Biochemist: The target is a LIM zinc-binding domain-containing protein from the nematode group Tylenchina, possibly just one domain of it, and the binder is a 92-residue miniprotein.

The target sequence: MFGTAQDPAIVDCAICEKRVEHADKFVVEKEIIHKDCFKCALCGTRLQVGFCAMELSLYNRYGPRWYCSLICAHQPQAVKEAKLKEMGISVRQPKTKKEN

The starting binder: SLRLLFMMKREYERELRRILPDLRRYLRRKGFRPERAEIISEDIDPVTGRMTLHQSFDMDLAFAIADFLEDRGYDLDEGPIRIFVVAGPPPN

Co-folded model of the target and the binder:
């Protein structure tokens, strides 16, 4: 029997990597996250669809990291990365490394 | 230095104008509508010298633009050309 198919509806938050329960679920740009995780990755303010952005290069390494306003989103990549590392967020693991 | 930042801005703006026809052809070949690809040149940030190439509500388009740029040797992590995706529905 390949895999455990019993929990296709249980997913980890793309931001904090912890389980998302239905009551806390929020979907932004095809990514599932907690409602409470939809905050600016730099200043911590709550985000609103249409008024936030992510940077594609950071998405590839850290997953979806959303930033309020064009000011926070446009900060230098090094500043945004330093904040992510300060928060203990590691580089995203590729799925092809799930085997040994 | 400030002189180096001014040279980088002019170089990148000229490069963006040069590559846009090729980018639009590439996007059309991939099945995107090339008029949805925009170059948005922001003022040069005096610390980073960054410019924004594209803001999109379409991640597939953003990835296609990134693929095109990386194939041409652009460094999207440390270079001045950056791609952003705005969360939300596409504009009309």
């Amino acid at each position: 029997m390949f895999g455990t198919a019993q929990d296709p509806a249980i997913v980890d938050c793309a931001i904090c990597e912890k389980r998302v329960e239905h009551a806390d679920k929020f979907v932004v740009e095809k990514e599932i996250i907690h409602k409470d995780c939809f905050k600016c990755a730099l200043c911590g303010t709550r985000l609103q669809v249409g008024f936030c952005a992510m940077e594609l290069s950071l998405y590839n390494r850290y997953g979806p990291r959303w930033y309020c306003s064009l000011i926070c989103a446009h900060q230098p990549q090094a500043v945004k990365e330093a904040k992510l590392k300060e928060m203990g967020i590691s580089v995203r693991q590729p799925k092809t490394k799930k085997e040994n | 230095s400030l002189r180096l930042l001014f040279m980088m801005k002019r170089e990148y703006e000229r490069e963006l104008r040069r590559i846009l026809p090729d980018l639009r052809r590439y996007l059309r070949r991939k099945g995107f509508r090339p008029e949805r690809a925009e170059i948005i040149s922001e003022d040069i940030d005096p610390v980073t010298g960054r410019m924004t190439l594209h803001q999109s509500f379409d991640m597939d388009l953003a990835f296609a633009i990134a693929d095109f740029l990386e194939d041409r040797g652009y460094d999207l992590d440390e270079g001045p050309i950056r791609i952003f995706v705005v969360a939300g529905p596409p504009p009309n």

Where do they meet?

Structural biologist: Along the target's strand around Met54 and Glu55, flanked by helices bearing Leu56, Tyr59 and His74 and loops bearing Gly50 and Trp66. The binder's fourth strand pairs with that strand, with its second helix alongside. All structures and outcomes here are computed predictions, not laboratory measurements. Each variant is made from and compared with the template, the best design so far.

Biochemist: What comes of changing the binder's glutamate 42 to glycine and aspartate 77 to glutamate?

Structural biologist: The prediction is about level, so the template stays. Binder Glu77 keeps the loop's salt bridge to target Arg61, suggesting that either acid can reach, though backbone hydrogen bonds to target Gln77 disappear. Binder Glu42 has little contact to lose.

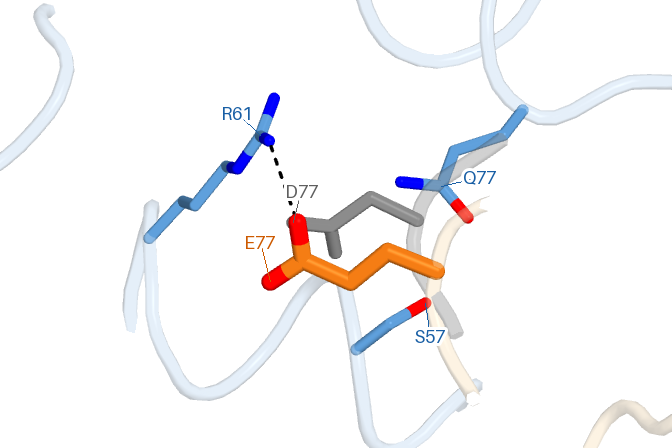
Aspartate 77 to glutamate, old side chain gray and new orange, with target Ser57, Arg61 and Gln77 in blue. Here and below, any dashes link polar atoms that lie close in one sampled model; the description keeps to bonds found in a majority of the models.

Biochemist: And phenylalanine 84 to tyrosine with valine 86 to serine?

Structural biologist: That is far less likely to bind, by the model. In the template's fourth strand, Phe84 rests against target Glu55 and His74, and Val86 against target Gly50. The variant cannot be placed reliably; added hydroxyls may be costly to bury here.

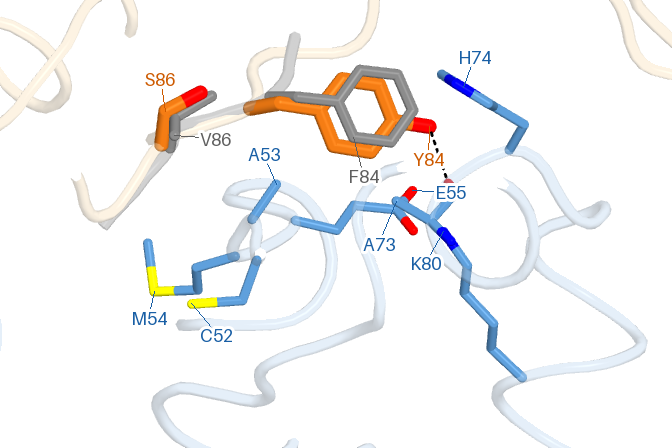
Phenylalanine 84 to tyrosine and valine 86 to serine, with target Ala53, Glu55 and His74.

Biochemist: What about threonine 52 to valine and phenylalanine 84 to valine?

Structural biologist: It comes out far behind in the prediction, with no dependable bound arrangement. Binder Thr52, in the third strand, only grazes target His74, so I suspect the loss of the Phe84 ring, whose reach valine cannot match.

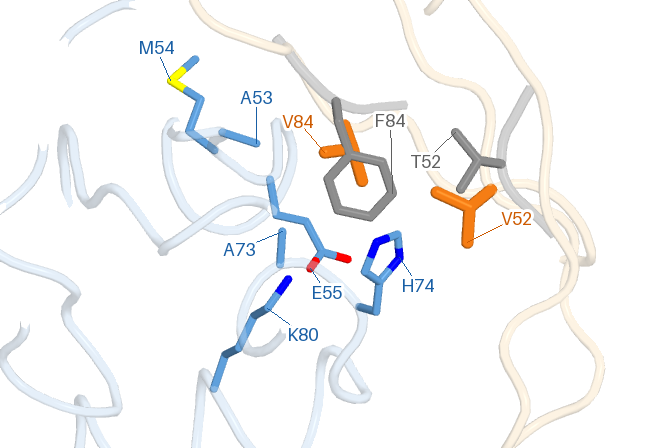
Phenylalanine 84 to valine and threonine 52 to valine, with target Glu55 and His74.

Biochemist: Methionine 59 to tyrosine, together with leucine 76 to histidine?

Structural biologist: The modelled interface deteriorates sharply. The template's helical Met59 lies against target Met54 and Tyr59, while its Leu76 backbone hydrogen-bonds to target Gln77. Stiffer, more polar rings may fit poorly, but the variant's placement is too uncertain to tell.

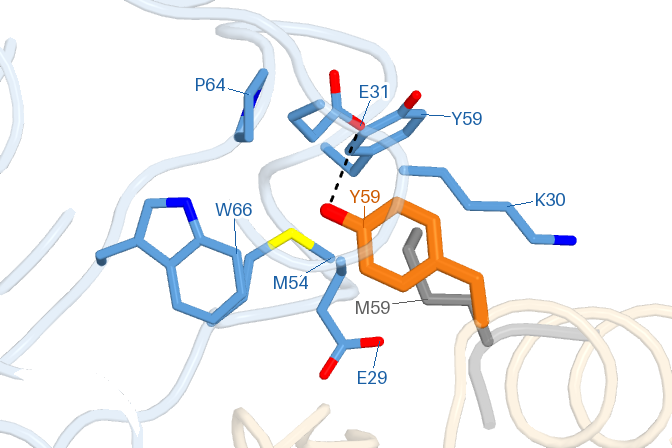
Methionine 59 to tyrosine, with target Met54, Tyr59 and Trp66.

Biochemist: How do threonine 48 to leucine and glycine 88 to arginine fare?

Structural biologist: Binding is about as likely as before, by the model, and neither is kept. Binder Leu48 still touches target Pro76 and adds His74. Binder Arg88 retains the hydrogen bond to target Glu29, which uses the binder's backbone and so may tolerate a new side chain.

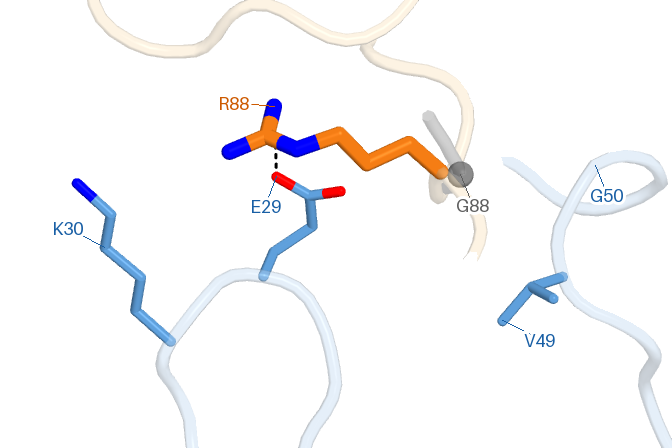
Glycine 88 to arginine, with target Glu29, Lys30 and Val49.

Biochemist: Suppose phenylalanine 84 to tyrosine comes with valine 86 to methionine.

Structural biologist: That comes out behind in the prediction. Binder Tyr84 adds contact with target Ala73, and Met86 meets target Ala53 instead of Gly50. However, hydrogen bonds vanish between binder Arg82 and the target's His74 backbone, and between binder Leu76 and target Gln77. The extra bulk may disturb its neighbours.

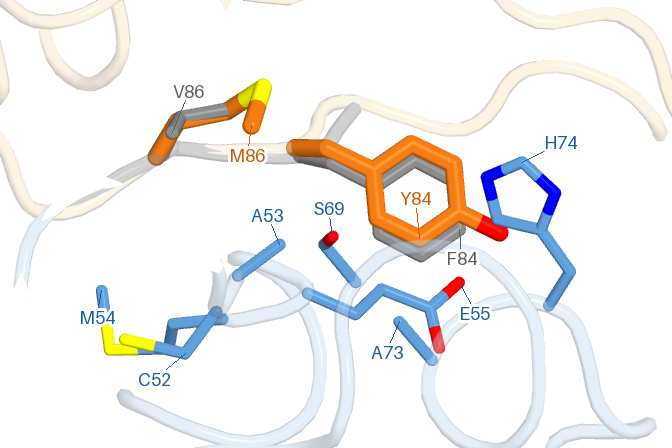
Phenylalanine 84 to tyrosine and valine 86 to methionine, with target Ala53, Ala73 and His74.

Biochemist: What of arginine 82 to glutamate and valine 85 to isoleucine?

Structural biologist: By the model, binding becomes far less likely, and no trustworthy complex emerges. The template's Arg82 forms a salt bridge with target Glu55 and hydrogen-bonds to the target backbone at His74 and Gln75. Glutamate would probably repel Glu55. Binder Val85 pairs with target Met54, so enlarging it may also matter.

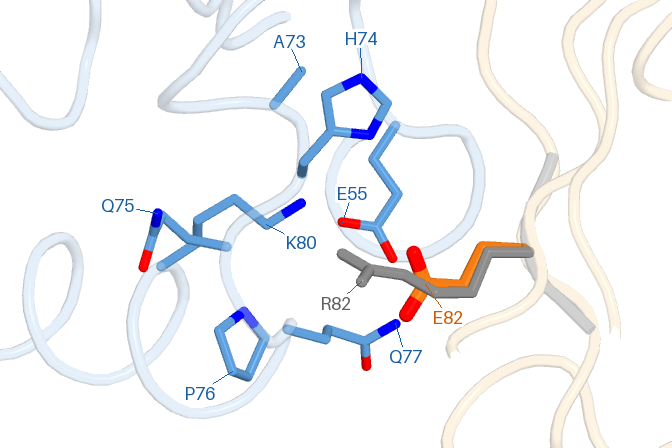
Arginine 82 to glutamate, with target Glu55, His74 and Gln75.

Biochemist: And alanine 62 to tyrosine with phenylalanine 63 to tyrosine?

Structural biologist: The modelled interface improves, and this becomes the template. On the binder's second helix, Ala62 hardly reaches target Leu56, whereas Tyr62 lies against both Leu56 and Asn60. Binder Tyr63 gives up phenylalanine's contacts with target Leu56 and Tyr59 and hydrogen-bonds to Asn60. Binder Phe57 settles onto target Met54, Leu56 and Tyr59, though some packing elsewhere is lost. A ring with a hydroxyl plausibly suits this partly greasy, partly polar surface, but neither replacement can be credited alone.

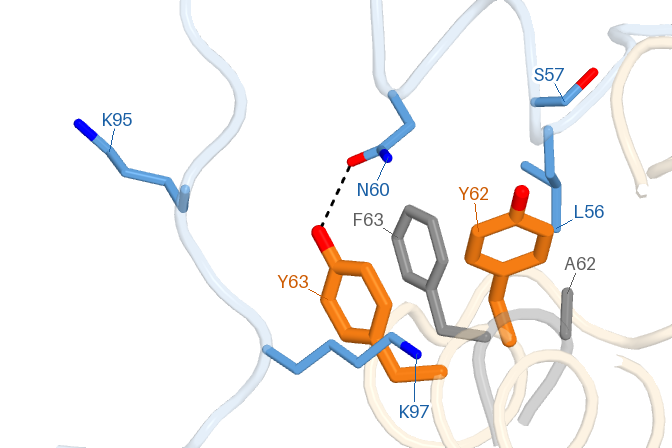
Alanine 62 and phenylalanine 63 to tyrosine, with target Leu56 and Asn60, the old binder overlaid on the new pose.

Biochemist: From that template, what about phenylalanine 84 to tyrosine and alanine 87 to serine?

Structural biologist: The variant falls far behind in the prediction. Binder Ala87 makes backbone hydrogen bonds with target Gly50 and Cys52 and nestles against Trp66. Ser87 only skims the surface, and binder Gly88 loses its bond to target Glu29. Binder Tyr84 gains hydrogen bonds to target Ala73 and His74, but Arg82 again loses its bond to that histidine's backbone. The gains apparently cannot offset the losses.

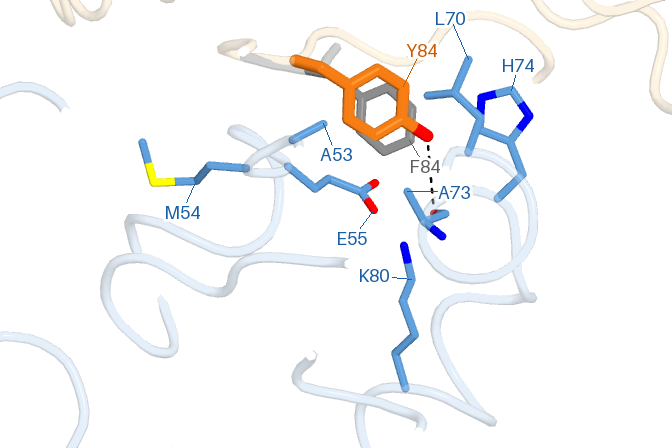
Phenylalanine 84 to tyrosine, with target Glu55, Leu70, Ala73 and His74.

Biochemist: Glutamate 70 to glutamine, plus alanine 87 to leucine?

Structural biologist: Much less likely to bind, by the model, which finds no convincing placement. Glutamine removes the charge behind binder Glu70's salt bridge to target Lys97, and leucine may be too large for alanine's niche beside target Trp66.

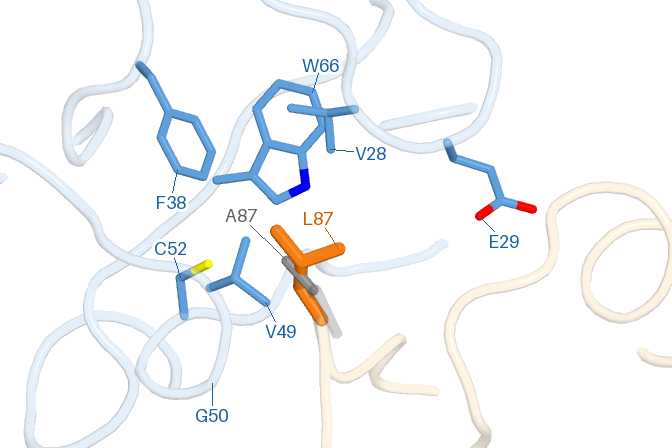
Alanine 87 to leucine, with target Gly50, Cys52 and Trp66.

Biochemist: What happens with glutamate 13 to alanine and isoleucine 83 to valine?

Structural biologist: This comes out ahead in the prediction, and both replacements enter the template. Binder Val83 keeps isoleucine's backbone pairing and side-chain contact with target Leu56. Binder Ile65 and Leu76 now touch that leucine too, and Tyr62 reaches target Tyr59, although binder Val85 leaves target Leu56 and Leu76 loses its bond to target Gln77. The smaller valine may let neighbours close in. Binder position 13, in the first helix, makes no lasting contact either way, so contacts cannot explain any contribution from it.

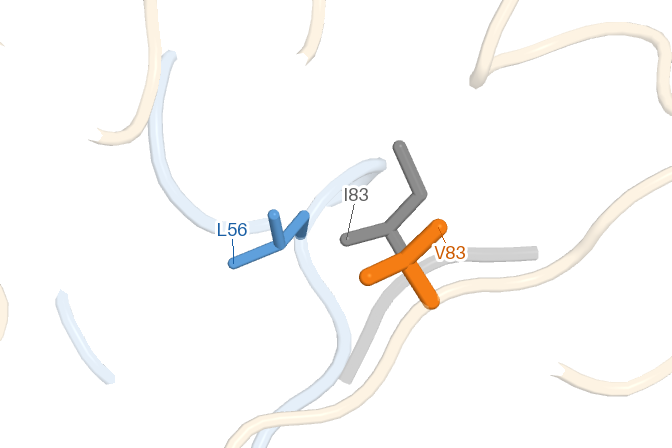
Isoleucine 83 to valine, with target Leu56.

Biochemist: And valine 83 to tyrosine with proline 89 to isoleucine?

Structural biologist: The modelled interface deteriorates badly, leaving no reliable arrangement. Binder Pro89 merely brushes target Val49, so the likelier cause is tyrosine crowding target Leu56, where valine and isoleucine both fit.

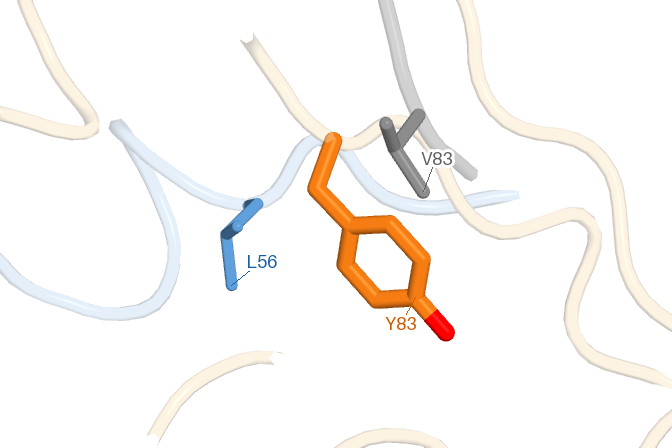
Valine 83 to tyrosine, with target Leu56.

Biochemist: How about isoleucine 65 to tyrosine and proline 89 to alanine?

Structural biologist: The prediction puts it far behind. Binder Tyr65 loses isoleucine's contact with target Leu56, and binder Met7, Ser56 and Tyr62 part from target His74, Lys30 and Asn60, respectively. Binder Ala89 stays peripheral, like proline. Perhaps the large ring unsettles the second helix, though a more flexible loop could contribute.

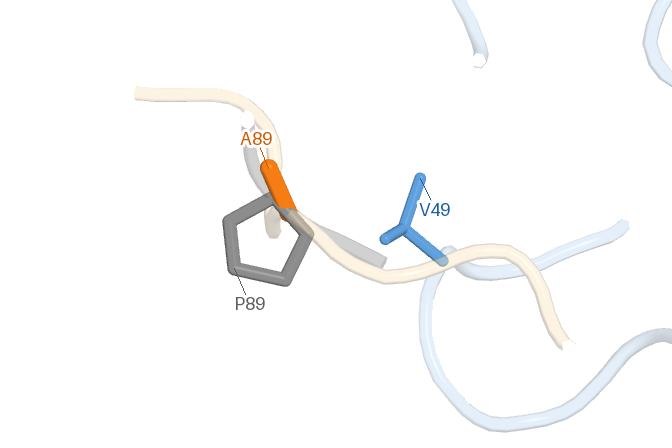
Proline 89 to alanine, with target Val49.

Biochemist: Phenylalanine 57 to isoleucine, along with phenylalanine 84 to glutamate?

Structural biologist: That pair is far less likely to bind, by the model, and its position on the target is unresolved. The template's Phe57 covers target Met54, Leu56 and Tyr59, while its Phe84 covers target Met54, Glu55, Ala73 and His74. Both broad rings go, and an acid beside target Glu55 presumably adds repulsion.

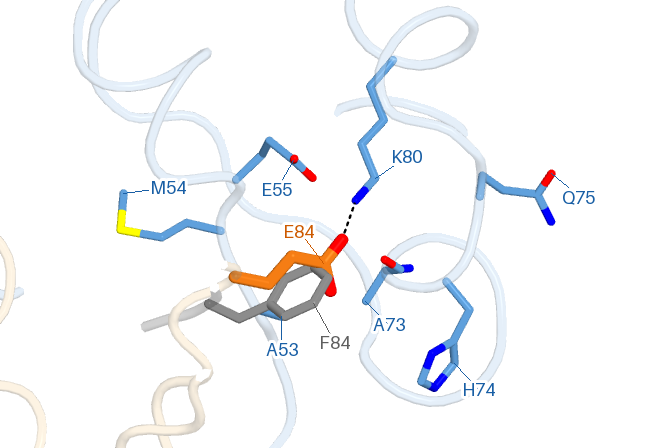
Phenylalanine 84 to glutamate, with target Met54, Glu55 and His74.

Biochemist: What do methionine 59 to phenylalanine and arginine 82 to asparagine do?

Structural biologist: They leave the variant far behind in the prediction, without a credible docking. Asparagine is neutral and probably too short to span target Glu55, His74 and Gln75 as arginine does. Binder Met59, here against target Tyr59 and Lys95, also gives way to a less adaptable ring.

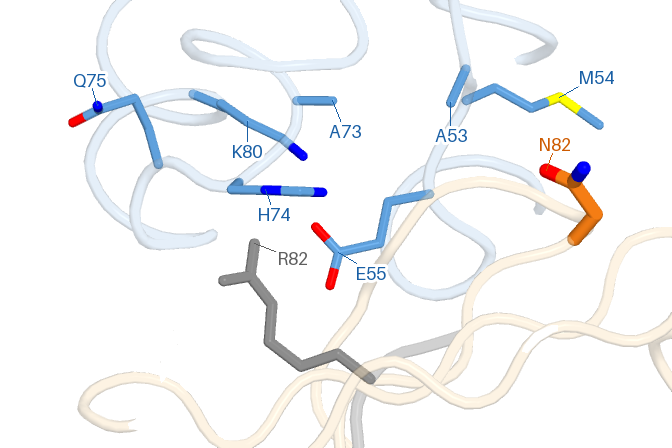
Arginine 82 to asparagine, with target Glu55, His74 and Gln75, the variant overlaid on the earlier design's pose.

Biochemist: And tyrosine 63 to phenylalanine with alanine 87 to aspartate?

Structural biologist: The modelled interface deteriorates greatly. In this template, Tyr63 hydrogen-bonds to the target's Lys95 backbone; phenylalanine loses that bond but still lies along target Lys95 to Lys97. Binder Asp87 loses alanine's hold on target Gly50, Cys52 and Trp66, and binder Gly88 releases target Glu29. A charge seems ill suited to that snug niche.

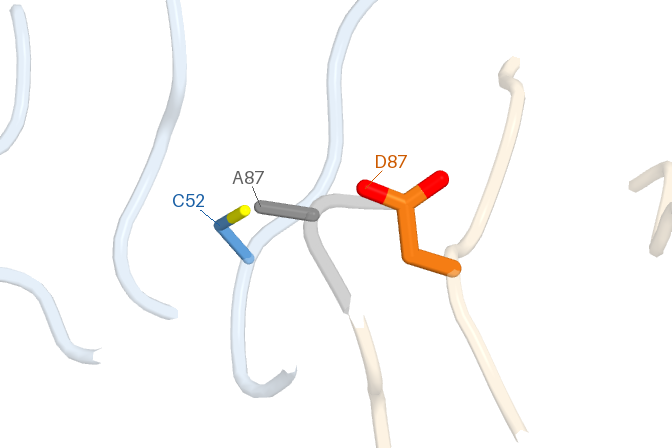
Alanine 87 to aspartate, with target Cys52, the old binder overlaid on the new pose.

Biochemist: What about tyrosine 62 to alanine and arginine 82 to asparagine?

Structural biologist: By the model, it is far less likely to bind. Binder Ala62 scarcely meets target Leu56, where tyrosine covers Leu56, Tyr59 and Asn60. Binder Asn82 only grazes target Glu55 and Gln77, without arginine's salt bridge or hydrogen bonds. The binder shifts, plausibly because helix and strand lose their grip together.

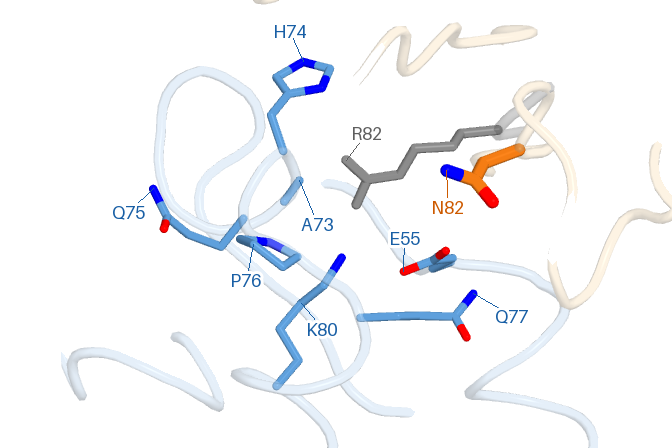
Arginine 82 to asparagine, with target Glu55, His74 and Gln77.

Biochemist: Which design is best overall?

Structural biologist: The template carrying glutamate 13 to alanine, alanine 62 to tyrosine, phenylalanine 63 to tyrosine and isoleucine 83 to valine. It comes out far ahead of the start, with a confidently predicted interface.

Its sequence: SLRLLFMMKREYARELRRILPDLRRYLRRKGFRPERAEIISEDIDPVTGRMTLHQSFDMDLYYAIADFLEDRGYDLDEGPIRVFVVAGPPPN

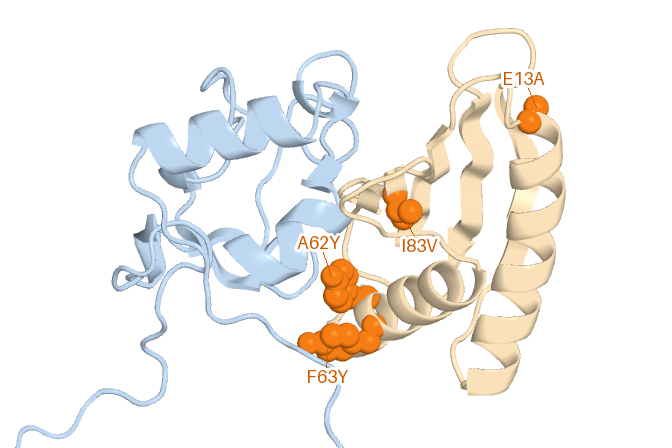
The final complex, target pale blue and binder pale orange, with side chains that differ from the start as orange spheres.

Biochemist: So what does this target want from a binder?

Structural biologist: The replacements come in pairs, so individual preferences are inferences. The predictions favor a strand whose backbone pairs with target Leu56 and Met54 through compact valines at binder positions 83 and 85. On that strand they favor Arg82, long and positive, for target Glu55 and the nearby backbone, and Phe84 for the surface by target Ala73 and His74. Just beyond, the binder's small Ala87 fits beside target Trp66.

They also favor surrounding target Leu56 and Tyr59 with the binder's nonpolar Phe57, Met59, Ile65 and Leu76, plus tyrosines at 62 and 63 toward the polar rim. In the binder, they argue against shortening Arg82 or reversing its charge, swapping Phe84 even for tyrosine, putting bulk or polarity at 87, and introducing large rings at 59, 65 or 83.